Biochemist: The target is a eukaryotic peptidylprolyl isomerase.

Target sequence: MPIDIGISEADLEKRGYILHTTKPGAAGGVKPTEGKKIVMSYKGMLVDGTVFDQSERFETLIGVGAVIGGWDKGVMEMTVGQEGRLVCHHTHAYGADGDPTPPAIPPFATLVFDVKLLNIL

Starting nanobody, with both chains numbered sequentially: EVQLLESGGGLVQPGGSLRLSCAASGRTDSIYLMGWFRQAPGKGREFVATINWSGGNKYYGDSVKGRFTISRDNSKNTAYLQMNSLRAEDTAVYYCAALVPEDDYRRLLIEIDYWGQGTQVTVSS

A model of the two together, with the target as the first chain:
Amino acid sequence: MPIDIGISEADLEKRGYILHTTKPGAAGGVKPTEGKKIVMSYKGMLVDGTVFDQSERFETLIGVGAVIGGWDKGVMEMTVGQEGRLVCHHTHAYGADGDPTPPAIPPFATLVFDVKLLNIL
Amino acid sequence: EVQLLESGGGLVQPGGSLRLSCAASGRTDSIYLMGWFRQAPGKGREFVATINWSGGNKYYGDSVKGRFTISRDNSKNTAYLQMNSLRAEDTAVYYCAALVPEDDYRRLLIEIDYWGQGTQVTVSS
């Protein structure tokens, strides 16, 4: 069963990504800004449900090109404690080339991430 | 196994320009991203600019957008930061940074691995 990405492929292409909130963050919570180090948990999937990557604790700089484009933009919309489903069009992910490293990300793949913003360091 | 050497800092008047260079040596074929962060006295480290290795995509902090330009010379493994229209608030130590994925690279787990020693930029009338 394909994952329901909650948006048409045409609209996803225009946006590049979409963040669906599944649990809101703290009221009045802080969002990460460019260059901040953040802590995330995530599960990355192809639309067919294949998990290609996951982590319970992942640290990265955000908004600086250290992660795929859909993350750089989408995660900065989150507040600490928020959980969501971040859907990334391939233009904001691995594009026409994909990533052949097993588990492979095929060319032009839409990616689905279940994410939680754990902290801003 | 990657060493970063910054140069080009100095004293400049407001409105002036400087160009920073960061030369990478060692295992430079693995570099994914290079760029600059800066730290003013008593403040935390602030993102300035990065450029990725393969696509040449450029990213800028909001405070420098439109005034600073990052570039690189692939043949010299060197990144450049052209700083124009400098202001007093640009005064800081500028640190070159490089992001090098490990051999068992995880797709999203790319951290800044290497930092230079820093070069001082002072903007003062």

Structural biologist: All structures and outcomes here come from predictions of the interface, not from measurements of binding.

Biochemist: What does the first trial, R107P in the binder's CDR3, do?

Structural biologist: Predicted affinity holds about level, so the parent sequence stays. Arg107 makes a salt bridge to target Asp99, rests against Phe52 and Ile105, and hydrogen-bonds with Tyr94, Thr101 and Pro103. Proline only packs against target Tyr94. However, binder Arg106 takes over the salt bridge and binder Asn52 bonds to the target's Gly65 backbone, which may offset the loss.

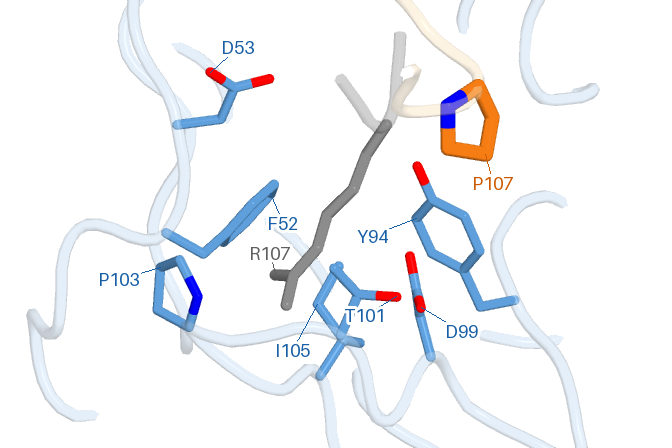
R107P, with the old side chain gray, the new one orange, and target residues including Phe52, Tyr94 and Asp99 blue. In every panel, a dashed line is a polar contact in that particular model; some don't hold up in repeat predictions, and the text doesn't count them.

Biochemist: What about L33V, T50D and L109I together?

Structural biologist: Predicted affinity falls. In the parent sequence, Leu33 touches target Gly65, Thr50 hydrogen-bonds to the target's Val64 backbone, and Leu109 lies against target Phe58. The variant has no reliable placement, so its contacts are unknown and no single swap can be blamed.

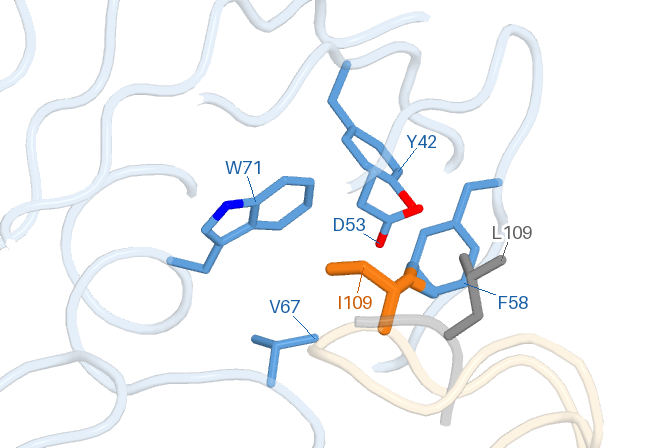
L109I, with target Tyr42, Phe58 and Val67.

Biochemist: And L108V alone?

Structural biologist: That lowers predicted affinity. Binder Leu108 reaches from CDR3 into a hydrophobic pocket formed by target Tyr42, Phe58, Ile68, Trp71 and Phe113. The valine variant's pose is uncertain, but a shorter, beta-branched side chain probably fills that pocket less well.

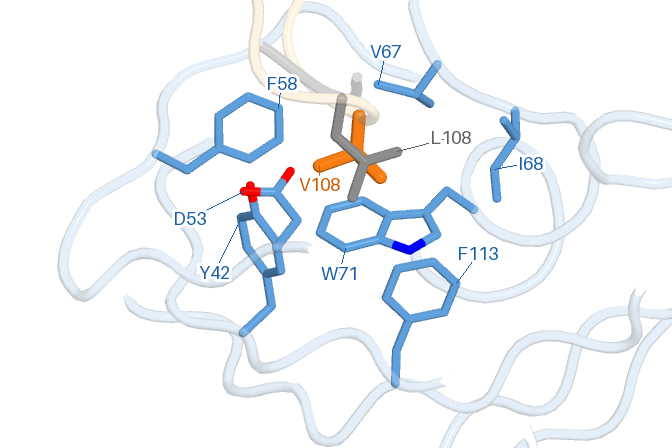
L108V, with target Tyr42, Phe58, Trp71 and Phe113.

Biochemist: How do Y59N, R107H and L108D fare?

Structural biologist: Predicted affinity drops, and no dependable pose emerges. The swaps replace binder Tyr59, which covers target Val64 and Gly65, along with Arg107 and Leu108. Burying aspartate in the hydrophobic pocket is likely costly, though this trial doesn't isolate it.

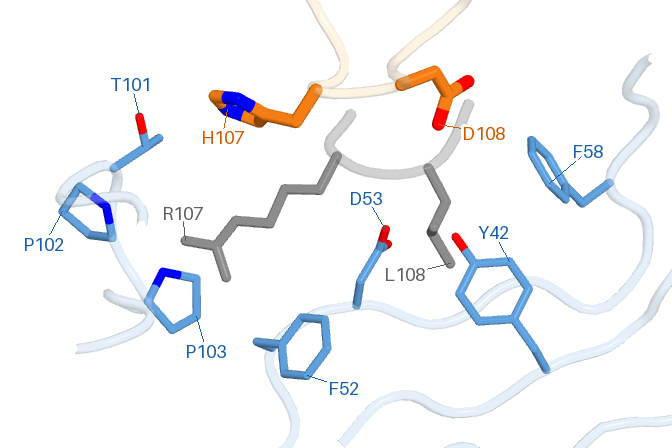
L108D and R107H laid onto the parent sequence's pose, with target Tyr42, Phe52 and Phe58.

Biochemist: What happens with L33Y, Y105H and L108I?

Structural biologist: There is a fall in predicted affinity. Binder Tyr105 has no stable target contact to lose, so I suspect the swaps at Leu33, beside target Gly65, or at Leu108 in the pocket. Without a trustworthy model of the complex, that remains a guess.

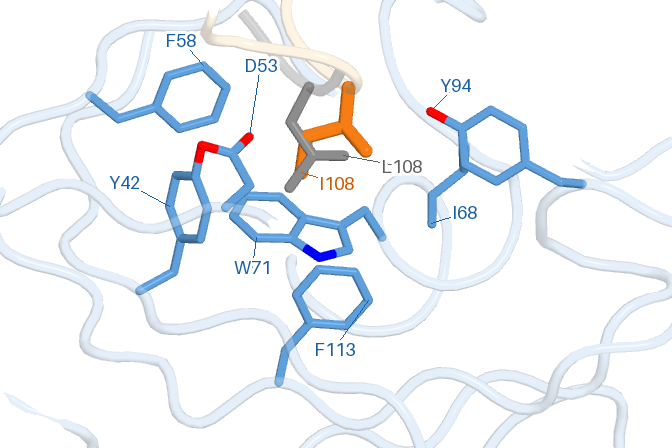
L108I, with target Tyr42, Phe58, Ile68 and Trp71.

Biochemist: And Y32D, Y59F and R107Q?

Structural biologist: Predicted affinity goes down. Binder Tyr32 only brushes target Gly65 and Ala66, while Tyr59 packs nearby. Phenylalanine keeps the latter's ring, whereas glutamine lacks the charge that pairs Arg107 with target Asp99. The variant can't be placed with confidence, leaving the cause open.

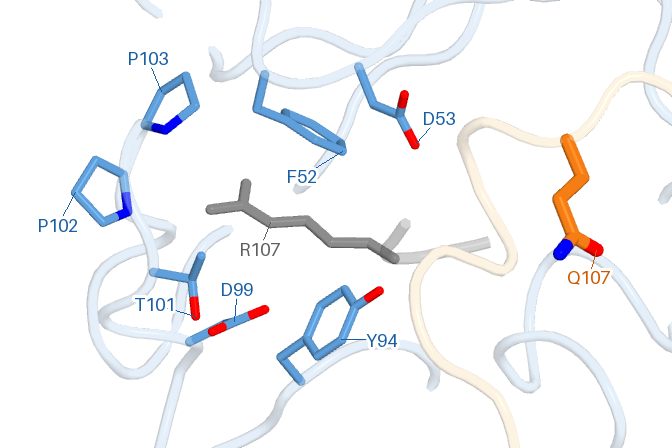
R107Q laid onto the parent sequence's pose, with target Phe52, Tyr94 and Asp99.

Biochemist: What comes of R106K, L109I and I112L?

Structural biologist: Predicted affinity falls, conservative as they are. In the parent sequence, Arg106 grazes target Asp53, and Leu109 and Ile112 sit against target Phe58 and Leu61 respectively. Side-chain shape may matter along this stretch of CDR3, but the new pose is too uncertain to show how.

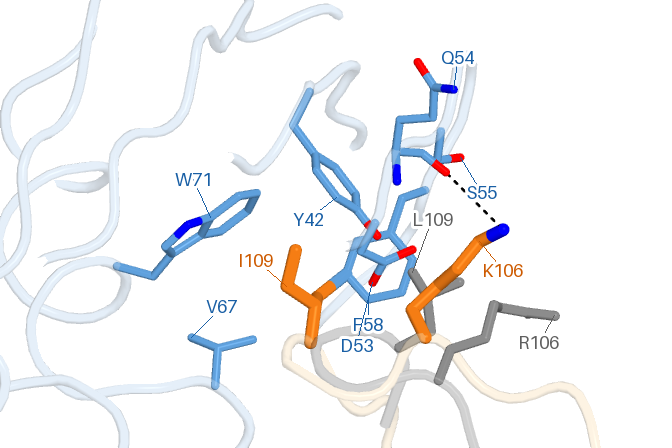
R106K and L109I, with target Asp53, Gln54 and Phe58.

Biochemist: What does I110G do?

Structural biologist: Predicted affinity rises sharply, and this becomes the parent sequence. Binder Ile110 only skims target Phe58, Thr60 and Ala66, whereas the Gly110 backbone hydrogen-bonds to target Thr60 and to the backbones of Leu61 and Ala66. Losing the side chain probably lets CDR3 bend and approach closely enough for those bonds. Binder Asn52 also bonds to target Gly65, and binder Lys65 pairs with target Glu34, although Leu109 loses its packing against target Phe58.

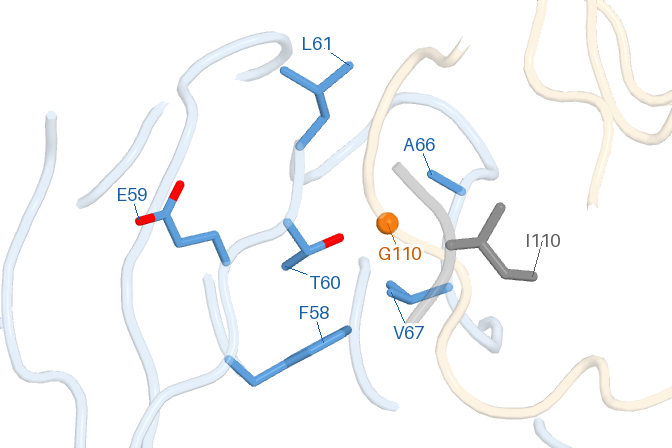
I110G, with target Thr60, Leu61 and Ala66.

Biochemist: How about Y59I, Y105L and L108Y?

Structural biologist: Predicted affinity falls steeply. Binder Ile59 keeps target Val64 but loses Gly65, and Leu105 now packs against target Thr101. Tyr108 loses leucine's pocket contacts and merely grazes target Ala66, Val67 and Tyr94. The binder's Tyr32, Asn52 and Lys65 lose contacts too. A poor fit of the larger ring in the pocket is a plausible cause, though not an isolated one.

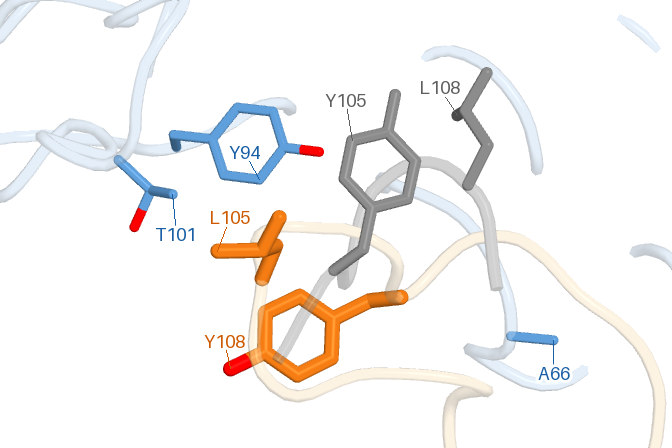
L108Y and Y105L, with the old binder laid onto the new pose beside target Ala66, Tyr94 and Thr101.

Biochemist: And D113E by itself?

Structural biologist: Predicted affinity declines. Binder Asp113 has no lasting contact, and the longer glutamate reaches target Lys37 to form a salt bridge. Meanwhile the binder's Asn52 hydrogen bond and Lys65 salt bridge disappear, and its Leu99 shifts from target Ala66 to Leu61. Those changes may outweigh the new ion pair.

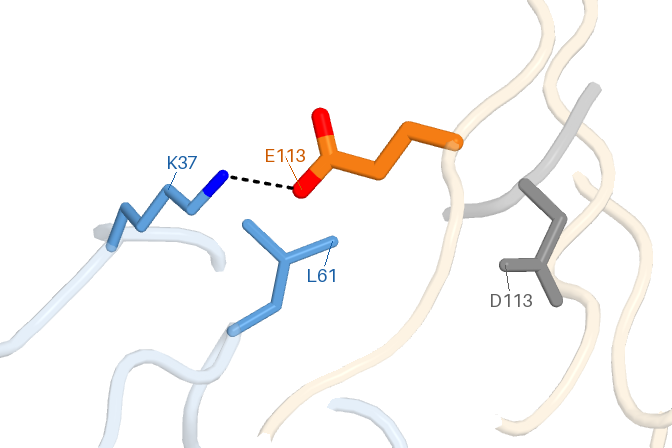
D113E, with target Lys37 and Leu61.

Biochemist: What follows from Y105R, G110I and E111Q?

Structural biologist: A large fall in predicted affinity. Binder Arg105 hardly meets target Thr101. Gln111 removes a negative charge near target Glu59 and bonds to the Ala66 backbone, which looks helpful. But Ile110 trades glycine's hydrogen bonds for a glancing contact with target Phe58, and the binder's Asn52 and Lys65 contacts go. Given the result for I110G alone, its reversal is the likeliest cause.

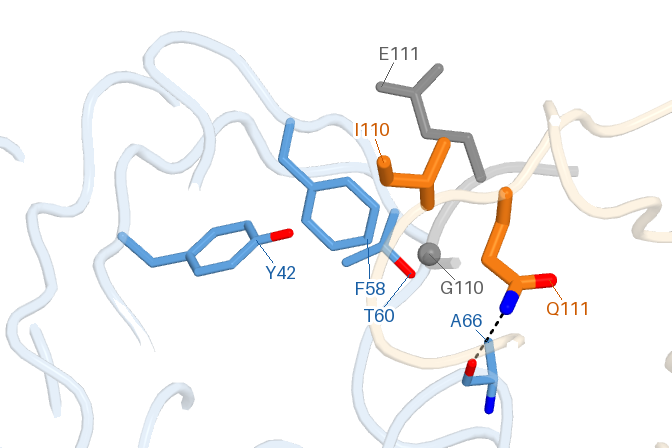
G110I and E111Q, with the old binder laid onto the new pose beside target Phe58, Thr60 and Ala66.

Biochemist: What about L33W, N52I and L108K?

Structural biologist: Predicted affinity drops a long way, with no credible pose to inspect. On the binder, tryptophan adds bulk beside target Gly65, isoleucine can't make Asn52's hydrogen bond, and lysine brings a charge to the position that fills the pocket. Any of these could contribute.

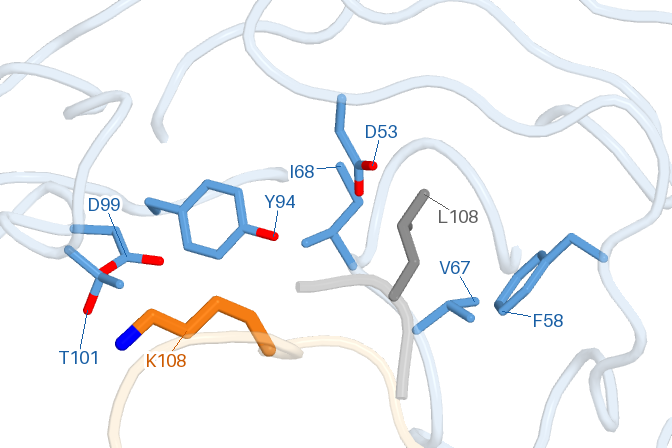
L108K laid onto the parent sequence's pose, with target Phe58, Val67 and Ile68.

Biochemist: And N52L, R107L and L109V?

Structural biologist: They lower predicted affinity. Binder Leu52 loses the hydrogen bond to target Gly65. Leu107 makes a backbone bond to target Tyr94 but gives up arginine's network, and Tyr32 stops packing against target Ala66. In return, Val109 packs and hydrogen-bonds with that alanine, and Arg106 engages target Phe52, Asp53 and Asp99. With such mixed changes, the contacts don't clearly explain the fall.

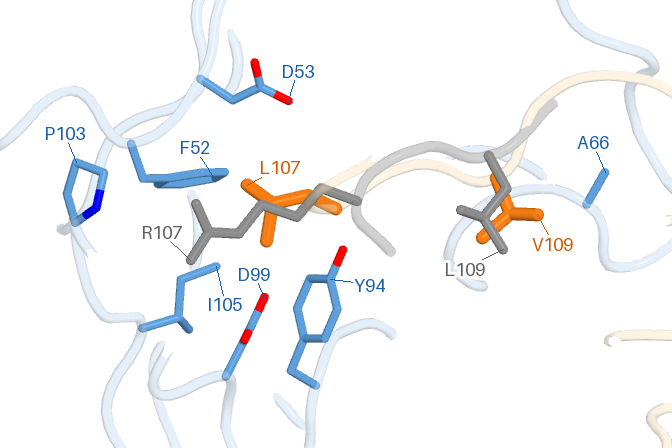
R107L and L109V, with target Ala66, Tyr94 and Asp99.

Biochemist: How do G55D, L109G and D113E fare?

Structural biologist: Predicted affinity rises, and all three join the parent sequence. Binder position 55 makes no steady contact before or after, Gly109 touches the target as lightly as leucine does, and Glu113 again pairs with target Lys37. Binder Leu33, Phe37 and Asp62 gain contacts with target Val64, Gly35 and Glu34 respectively, while the binder's Asn52 and Lys65 contacts and Gly110's bond to target Leu61 are lost. Since D113E alone is unfavorable, one or both companions seem to matter, perhaps through added flexibility at 109.

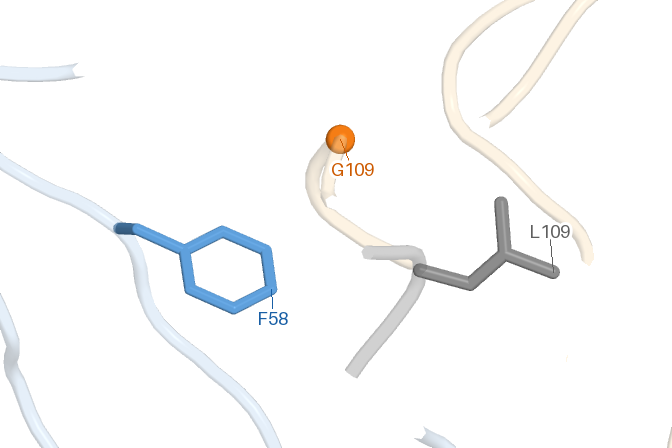
L109G, with the old binder laid onto the new pose beside target Phe58.

Biochemist: What do E102I, Y105T and R107P do?

Structural biologist: Predicted affinity rises greatly, and they are carried forward. Binder position 102 still has no steady contact, Thr105 touches target Thr101 less than tyrosine does, and Phe47 loses target Gly35. Pro107 gives up the salt bridge to target Asp99 but nestles against Phe52, Asp53, Tyr94 and Ile105, with a backbone bond to Tyr94. Binder Arg106 now pairs with target Asp53 and bonds to the Gln54 backbone. Proline's ring may suit this largely hydrophobic patch once glycines loosen the loop. Still, R107P alone is about neutral in the starting nanobody, so it can't take sole credit.

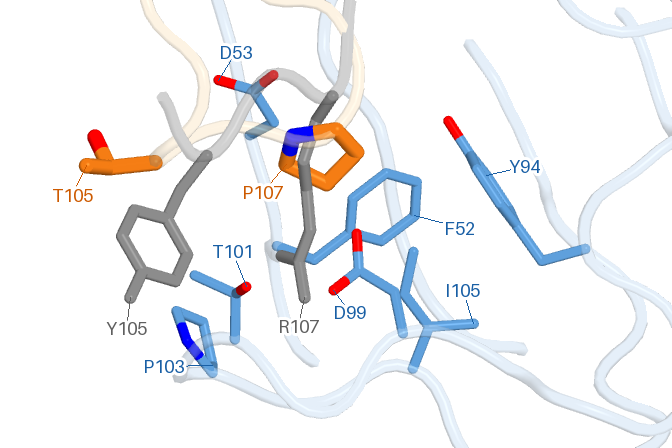
R107P and Y105T, with target Phe52, Asp53, Tyr94 and Ile105.

Biochemist: Which design is best overall?

Structural biologist: The one carrying G55D, E102I, Y105T, R107P, L109G, I110G and D113E. Its predicted affinity is far above the start's, and its interface is modelled with confidence.

Its sequence: EVQLLESGGGLVQPGGSLRLSCAASGRTDSIYLMGWFRQAPGKGREFVATINWSDGNKYYGDSVKGRFTISRDNSKNTAYLQMNSLRAEDTAVYYCAALVPIDDTRPLGGEIEYWGQGTQVTVSS

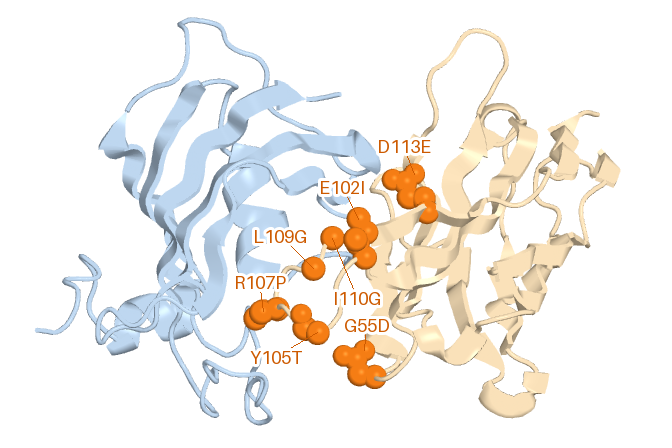
The whole final complex, with the target pale blue, the binder pale orange, and side chains that differ from the start as orange spheres.

Biochemist: So what does this target want from a binder?

Structural biologist: The predictions favor leucine at binder position 108, in the pocket lined by target Tyr42, Phe58, Val67, Trp71 and Phe113. Every variant replacing it fares worse, although only valine is tested alone. They also favor glycine at 110, the clearest single gain. Its hydrogen bonds aren't among the final contacts, so small size and flexibility may be what counts.

Around these, the favored CDR3 combines a positive Arg106 beside target Asp53, a compact Pro107 against target Phe52 and Tyr94, and a flexible Gly109. Its Glu111 hydrogen-bonds to target Thr60 and Leu61, and its Glu113 reaches target Lys37. Outside CDR3, the binder's aromatic and aliphatic Tyr32, Leu33, Phe47 and Tyr59 cover the target's Val64 to Ala66 loop, with Thr50 supplying a hydrogen bond, though none is tested individually.

The predictions argue against charge, beta-branching or a large ring at binder position 108, against restoring isoleucine at 110, and against assuming that a new salt bridge is a gain by itself.